The target is a bacterial Bro-N domain-containing protein.

Target sequence: MGYEKEIVLFEIEDKSIALPVSIESDTVWLSANQMSVLFGSDEKTIRKHINNVFSEELIRENNTQKMRVVGVKQPVPFYTSDVIISVGYRVKSKRGVEFRRWANSALKE

Starting binder: SRRRRRRLLLFVFRIIVIGLLLILWMYRAGEDPDESFERFKRRFEEEGDYDPEERRILREFFRQLEELIERLERRRRR

This is the structural model for those sequences.
């Protein structure tokens, strides 16, 4: 019931990126908007892929958590690493190709 | 320029997310994170055509990621 989340902060020069991480679940959480930035694909396409992932591969309730985002009135859905990875294998963008090359390299150990 | 700064911010965001995803995925798979991290780092540095600002950012990112891995290992031992 209680997912423990930790905000992991990276400060690189004048840039600061904070991401929610669950150590118990070994996962990072991203919103659909953040996935669109990650993969260089529009947000509507990302949402279509997310819906397909939940239709075909993963359980939505186990892989979604609503979180508050600065400047957004309603809580925003965030998705687990399993969803992010599955979306990465579905996107057709240049960034998606780069992601899959990286993921495949890491897994071949 | 403002466009250059935005490009670098997006670069930072992407390498951080990709690094976290892969490290946590390897953790879940039971792999030795130190060996996997060094292989990941070498491939990142060797395969990319990075400009000097990007290379500086990558070096700092890998330093911070190594510290994060150490913190995660300490927490899991408890």
């Amino acid at each position: 019931m209680g997912y423990e989340k930790e905000i992991v902060l990276f400060e690189i020069e004048d840039k600061s990126i904070a991401l929610p991480v669950s150590i118990e679940s070994d996962t990072v959480w991203l919103s659909a908007n953040q996935m669109s930035v990650l993969f260089g694909s529009d947000e509507k396409t990302i949402r279509k892929h997310i819906n397909n992932v939940f239709s075909e591969e993963l359980i939505r309730e186990n892989n979604t958590q609503k979180m508050r985002v600065v400047g957004v009135k309603q809580p925003v859905p965030f998705y687990t690493s399993d969803v992010i990875i599955s979306v990465g294998y579905r996107v057709k963008s240049k960034r998606g190709v780069e992601f899959r090359r990286w993921a495949n390299s890491a897994l071949k150990e | 320029s403002r466009r250059r700064r935005r490009r670098l911010l997006l670069f930072v965001f992407r390498i951080i997310v990709i690094g976290l995803l892969l490290i946590l995925w390897m953790y879940r798979a039971g792999e030795d994170p130190d060996e996997s991290f060094e292989r990941f780092k070498r491939r990142f540095e060797e395969e990319g055509d990075y400009d000097p600002e990007e290379r500086r950012i990558l070096r700092e990112f890998f330093r911070q990621l190594e510290e994060l891995i150490e913190r995660l290992e300490r927490r899991r031992r408890r």

None of these binders has been made or assayed; all structures and binding effects are predictions.

## Round 1

The binder is changed by Arg5Asn/Glu31Tyr. Arg5 grazes target Lys15, and Glu31, in a loop, has no lasting target contact. What follows for predicted binding is no net effect, so the starting binder remains the parent sequence, the best design so far and the basis for the next round.

Neither new residue engages the target, which probably explains the tolerance.

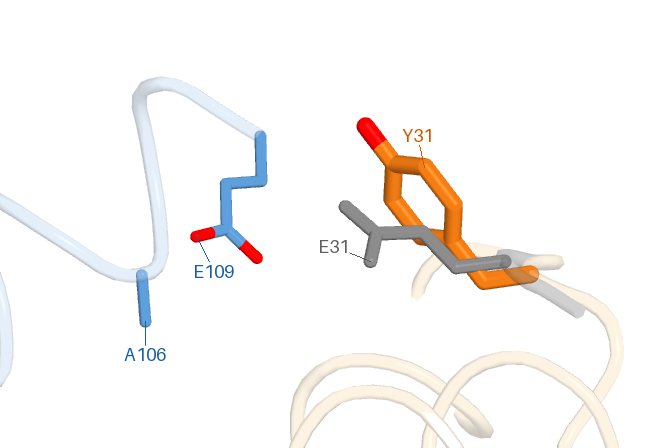
Glu31Tyr near target Ala106 and Glu109, with the old side chain gray, the new one orange and target residues blue. In every panel, a dashed line is a polar contact in that particular model; the text follows the consensus of the predictions, so the two can differ.

## Round 2

Leu24Ile/Glu47Asn replaces a helix 1 leucine lying against target Asp26, Thr27 and Val28, and a helix 2 glutamate paired with target Arg101. The variant's predicted affinity, set against the parent sequence, comes out behind.

Ile24 keeps the same partners, while Asn47 trades the salt bridge for contact with target Trp102. Either the lost charge or isoleucine's different branching could be responsible.

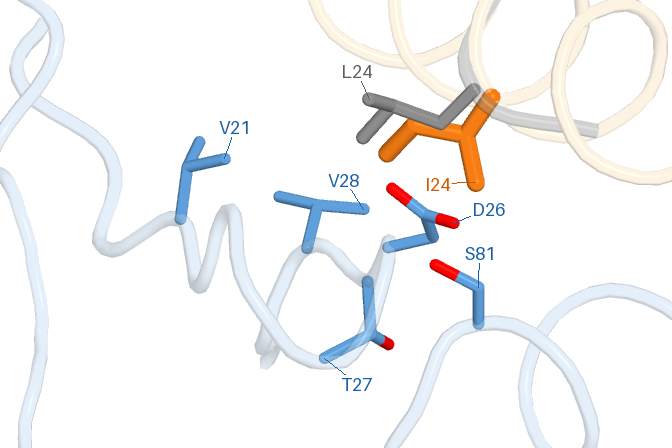
Leu24Ile beside target Asp26, Thr27 and Val28.

## Round 3

Phe40Val/Leu68Tyr alters Phe40 in helix 2, which rests on target Trp102, and Leu68 in helix 3, which meets target Val8. Modelled binding is flat versus the parent sequence, which is retained.

Val40 no longer reaches the target, and Tyr68 keeps the Val8 contact. This suggests that the ring at position 40 is dispensable and that position 68 has room for one.

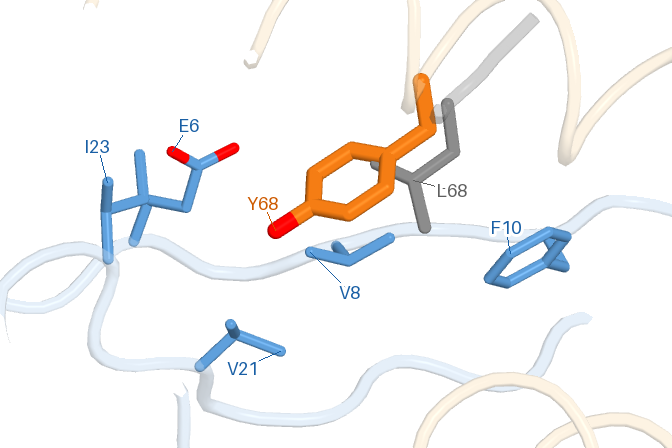
Leu68Tyr among target Val8, Phe10 and Ile23.

## Round 4

Arg6Phe/Ala29Lys changes two helix 1 residues that have no persistent contact with the target. What follows for binding is a predicted enhancement, and the variant becomes the parent sequence.

Neither new side chain engages the target. Elsewhere, binder Ile16 gains target Ile12, binder Leu21 gains target Ile85, and binder Phe40 leaves target Trp102. Helix 1 may settle differently, but the contacts offer no direct explanation.

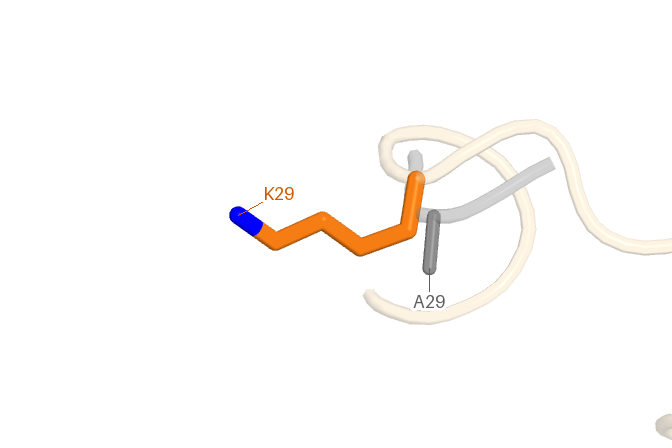
Ala29Lys, with no target residue near enough to draw.

## Round 5

In Arg39Asp/Gln64Thr, the outgoing arginine touches target Glu109, while the glutamine lies on target Phe10 and hydrogen-bonds to the backbone of target Glu11. Computed affinity comes out far behind that of the parent sequence.

The variant cannot be placed reliably on the target. Aspartate may repel Glu109, and threonine may be too short to keep the hydrogen bond.

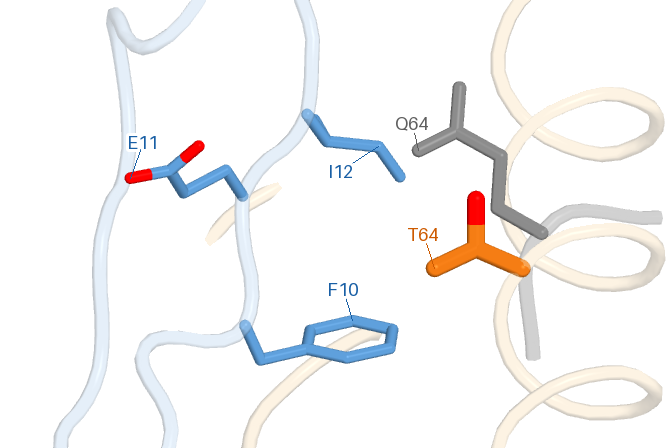
Gln64Thr beside target Phe10, Glu11 and Ile12.

## Round 6

Tyr27Phe/Leu68Met takes the hydroxyl from a tyrosine that skims target Asp26 and replaces the leucine against target Val8. Predicted binding is sharply down versus the parent sequence.

Both new residues keep those contacts, which leaves the drop largely unexplained. It may be indirect: binder Ile16 and Phe61 lose target Ile12, and binder Arg14 loses its hydrogen bond to target Val37.

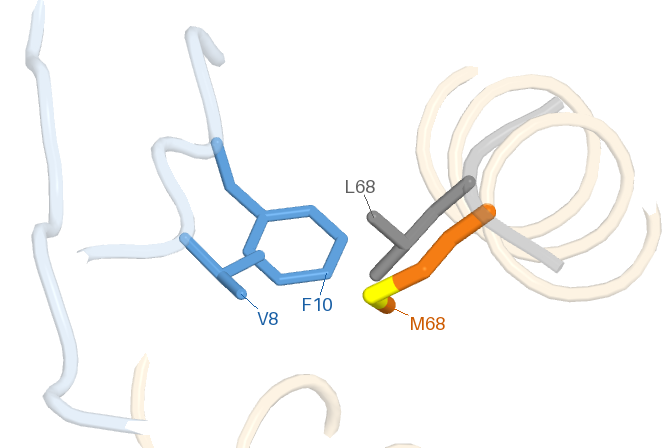
Leu68Met against target Val8 and Phe10.

## Round 7

Helix 1 is changed by Ile16Pro/Leu24Gly. Ile16 sits among target Phe10, Ile12 and Ile17, and Leu24 against target Val21, Asp26 and Thr27. The expected result is a severe impairment of binding.

No trustworthy complex emerges. Proline interrupts helical hydrogen bonding, and glycine adds flexibility while removing a side chain, so both the helix and its binding face probably suffer.

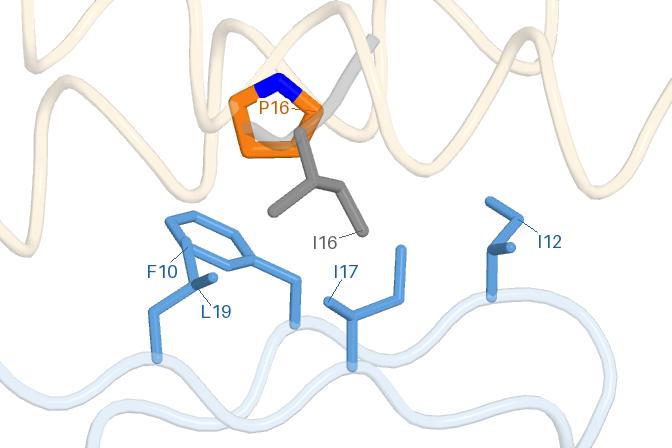
Ile16Pro among target Phe10, Ile12, Ile17 and Leu19.

## Round 8

Leu21Ile/Glu47Ala replaces a leucine nestled among target Val28, Ser81, Ile84, Ile85 and Phe99, and a glutamate that now only brushes target Arg101, Trp102 and Ser105. Set against the parent sequence, predicted affinity falls far behind.

Ile21 loses Ser81 and Phe99, and Ala47 has no stable partner. Isoleucine branches closer to the backbone and may fill this pocket less well, though the alanine could also contribute.

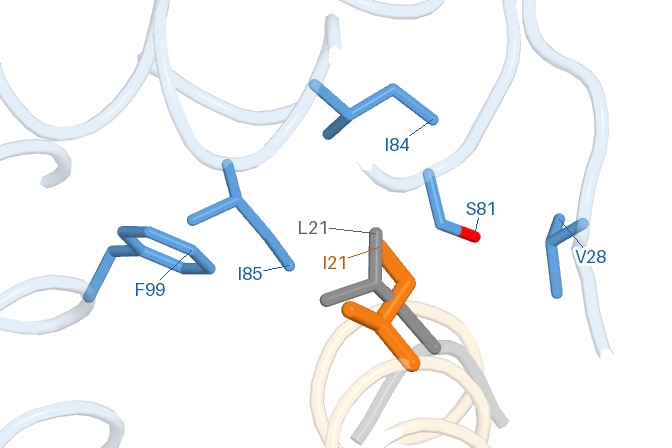
Leu21Ile among target Val28, Ser81, Ile84, Ile85 and Phe99.

## Round 9

Arg28Trp/Leu72Ala swaps an arginine that touches target Asp26 and forms a salt bridge with target Asp82, along with a leucine resting on target Ile23. Modelled binding is steeply down versus the parent sequence.

The bound arrangement is uncertain. Tryptophan cannot balance the acidic patch and alanine offers Ile23 little surface, so either could plausibly hurt.

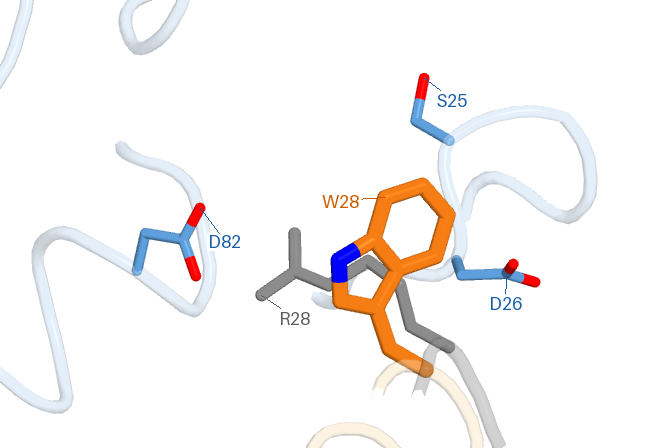
Arg28Trp near target Ser25, Asp26 and Asp82.

## Round 10

The binder is changed by Leu24Glu/Arg43Lys. Leu24 contacts target Val21, Asp26 and Thr27, and Arg43 contacts target Ser105. What follows is a large predicted loss of binding.

Glu24 now hydrogen-bonds to target Ser81, and Lys43 moves onto target Trp102. The new bond probably fails to repay the lost packing and the cost of a negative charge near Asp26, although the lysine's share is unknown.

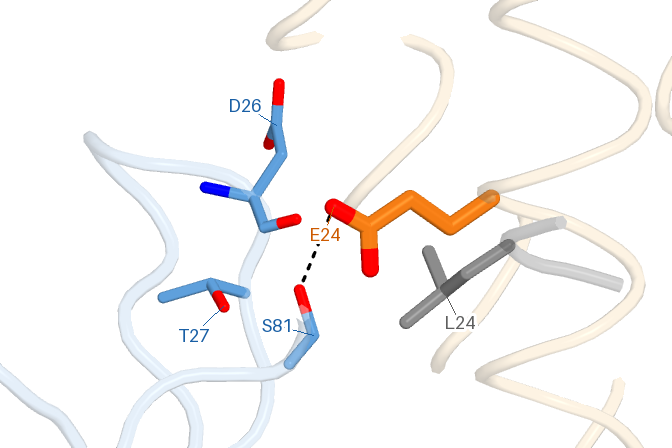
Leu24Glu near target Asp26, Thr27 and Ser81, with the old binder overlaid on the new pose.

## Round 11

Leu65Arg/Arg75Tyr falls in helix 3, where Leu65 lightly touches target Phe10 and Arg75 forms a salt bridge with target Glu6. The variant's computed affinity comes out behind the parent sequence.

Arg65 finds no lasting partner. Tyr75 hydrogen-bonds to Glu6 and lies against it and target Ile23, while binder Leu21 loses target Ile84 and Ile85. Giving up the ion pair or adding charge at position 65 may outweigh the new contacts.

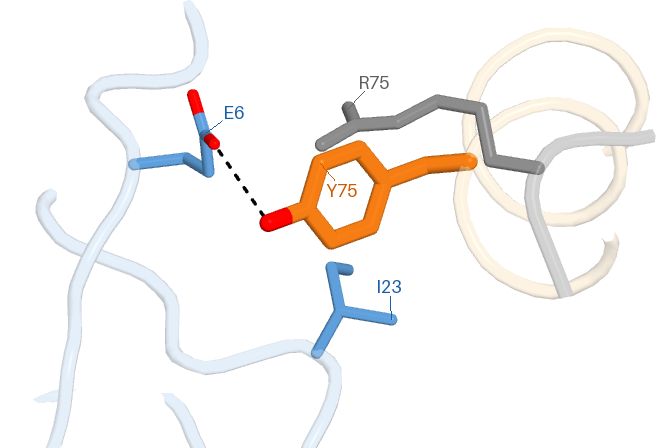
Arg75Tyr beside target Glu6 and Ile23.

## Round 12

Phe13Asp/Glu47Arg replaces the ring seated among target Ile17, Gln34, Val37 and Leu38, and reverses a charge at the fringe of target Arg101, Trp102 and Ser105. Predicted binding is far down versus the parent sequence.

No dependable binding mode is found. Aspartate likely suits the mostly nonpolar patch poorly, and arginine may be repelled by Arg101.

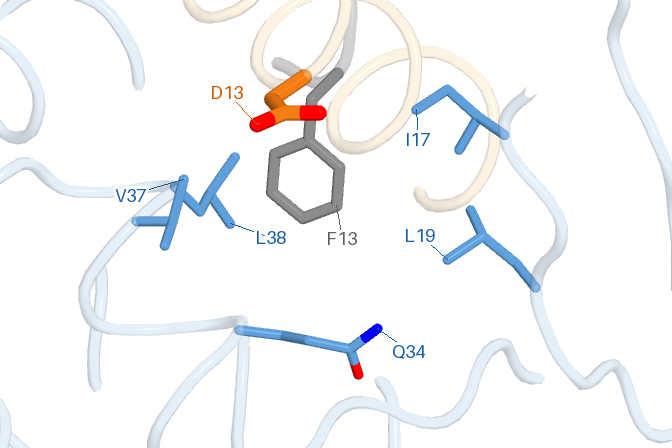
Phe13Asp among target Ile17, Gln34, Val37 and Leu38, with the variant overlaid on the earlier design's pose.

## Round 13

Ile15Asn/Leu65Lys changes an isoleucine with no sustained target contact and the leucine at the edge of target Phe10. A major impairment of modelled binding follows.

The variant's placement is too uncertain to read contacts from. Since the old residues contribute so little directly, they may instead support the binder's own fold, a role that polar replacements would fill poorly.

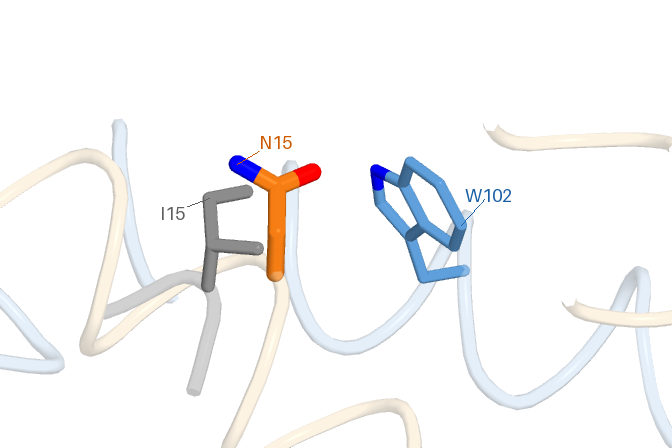
Ile15Asn near target Trp102.

## Round 14

Arg28Met/Glu31Gln neutralizes the arginine that meets target Asp26 and Asp82, and a loop glutamate now just within reach of target Glu109. Against the parent sequence, expected affinity comes out far behind.

Met28 only grazes Asp26 and cannot form the Asp82 salt bridge, whereas Gln31 keeps its faint contact. Position 31 tolerates tyrosine in round 1, so losing the arginine is the likelier cause.

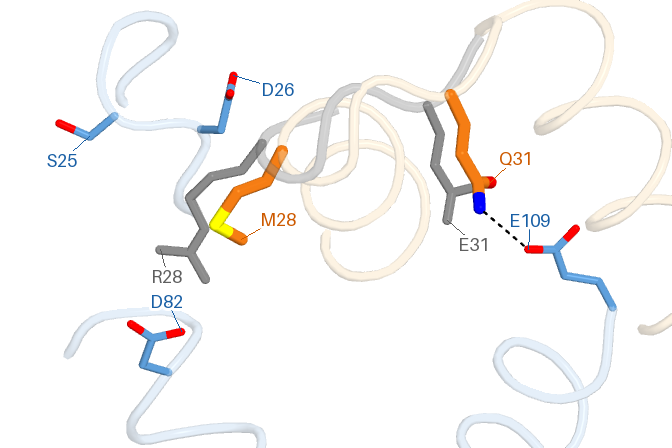
Arg28Met/Glu31Gln with target Asp26, Asp82 and Glu109.

## Round 15

Leu21Ile/Glu60Lys alters the leucine in the pocket of target Val28, Ser81, Ile84, Ile85 and Phe99, and a helix 3 glutamate lying along target Ile12. Computed binding is heavily down versus the parent sequence.

Ile21 again loses Ser81 and Phe99, and Lys60 leaves Ile12. The resemblance to round 8 suggests that leucine's shape matters, though neither round tests it alone.

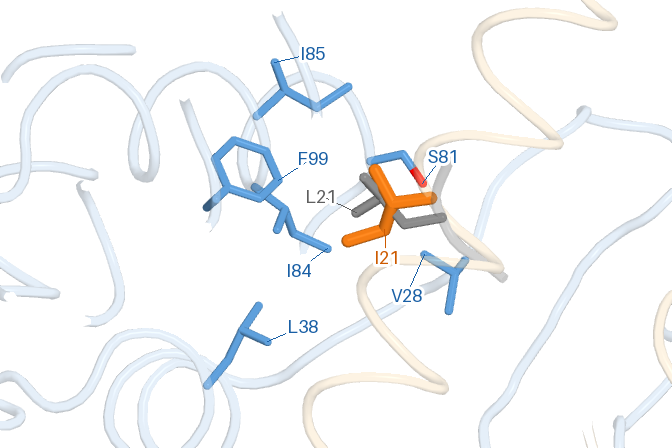
Leu21Ile with target Val28, Leu38, Ser81, Ile84, Ile85 and Phe99.

## Round 16

The binder is changed by Val12Met/Leu21Tyr. Val12 leans on target Lys15, and Leu21 occupies the pocket around target Val28, Ile85 and Phe99. What follows for predicted binding is severe impairment.

No well-defined complex results. Tyrosine may be too bulky and polar for the pocket, but an effect of Met12 cannot be excluded.

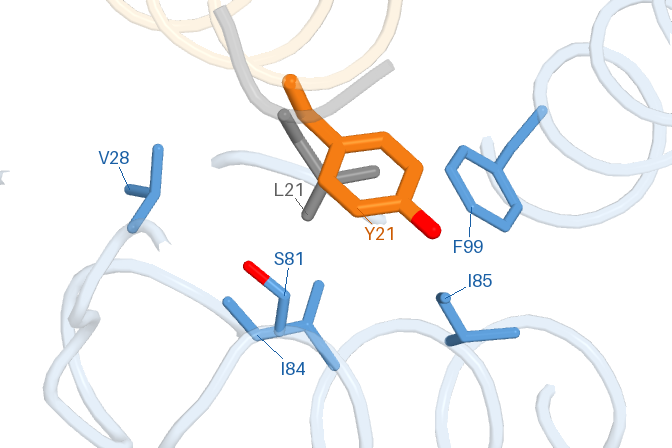
Leu21Tyr among target Val28, Ser81, Ile84, Ile85 and Phe99.

## Round 17

In Arg14Phe/Met26Ala, the outgoing arginine hydrogen-bonds to the backbone of target Val37 and Leu38 and lies against Leu38 and the like-charged target Arg95. Met26 touches target Ala106. Predicted affinity comes out ahead, and both substitutions join the parent sequence.

Phe14 rests against target Leu38, Arg95, Glu98 and Phe99, while Ala26 makes no lasting contact. Wider packing and relief of charge repulsion plausibly outweigh the lost hydrogen bonds, though the two substitutions are not tested separately.

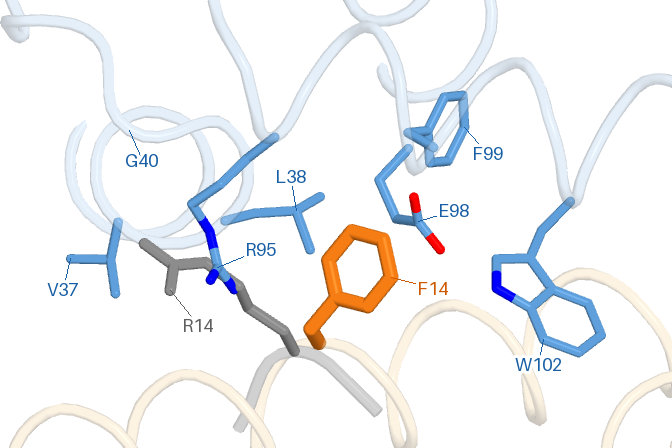
Arg14Phe among target Val37, Leu38, Arg95, Glu98 and Phe99.

## Round 18

Phe13Leu/Arg43Glu replaces the ring contacting target Ile17, Leu30, Gln34, Val37 and Leu38, and an arginine that lies on target Trp102 and hydrogen-bonds to target Ser105. Modelled binding is sharply down versus the parent sequence.

Leu13 reaches only Ile17 and Val37, and Glu43 keeps the hydrogen bond but loses Trp102. Reduced packing at either site could account for the decline.

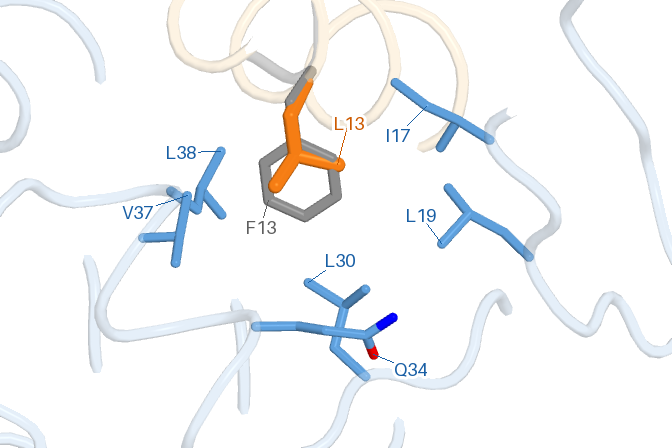
Phe13Leu among target Ile17, Leu30, Gln34, Val37 and Leu38.

## What the predictions favor

The best design is the round 17 variant, carrying Arg6Phe/Arg14Phe/Met26Ala/Ala29Lys. It is predicted to bind far better than the starting binder, and its interface is modelled with confidence.

Final binder: SRRRRFRLLLFVFFIIVIGLLLILWAYRKGEDPDESFERFKRRFEEEGDYDPEERRILREFFRQLEELIERLERRRRR

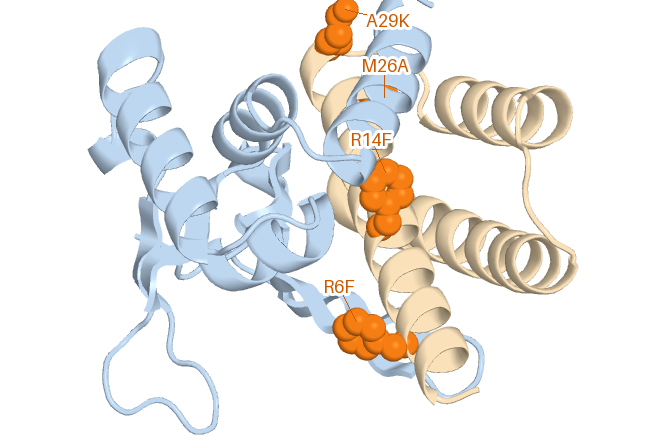
The final complex, with the target pale blue, the binder pale orange and side chains that differ from the start as orange spheres.

The predictions favor an intact helix 1 with a broad hydrophobic face. On the binder, that means phenylalanines at 13 and 14 around target Leu38, isoleucine at 16 against target Phe10, and leucines at 21 and 24 near target Val28. Shape appears to matter too, since even Phe13Leu, Leu21Ile and Leu24Ile occur only in variants with poorer predicted binding. Binder Val17, Ile18, Leu20 and Trp25 extend this face but are never varied.

Around that core, the favored designs keep complementary polar groups: binder Arg28 with target Asp82, binder Arg75 with target Glu6, binder Gln64 with the backbone of target Glu11, and binder Arg43 with target Trp102 and Ser105.

The predictions disfavor acidic or helix-breaking residues on the hydrophobic face, tyrosine at binder position 21, a neutral residue at 28, and polar replacements at 15 and 65. They also suggest avoiding positive charge beside target Arg95. Every round pairs two substitutions, so each of these single-position preferences remains an inference.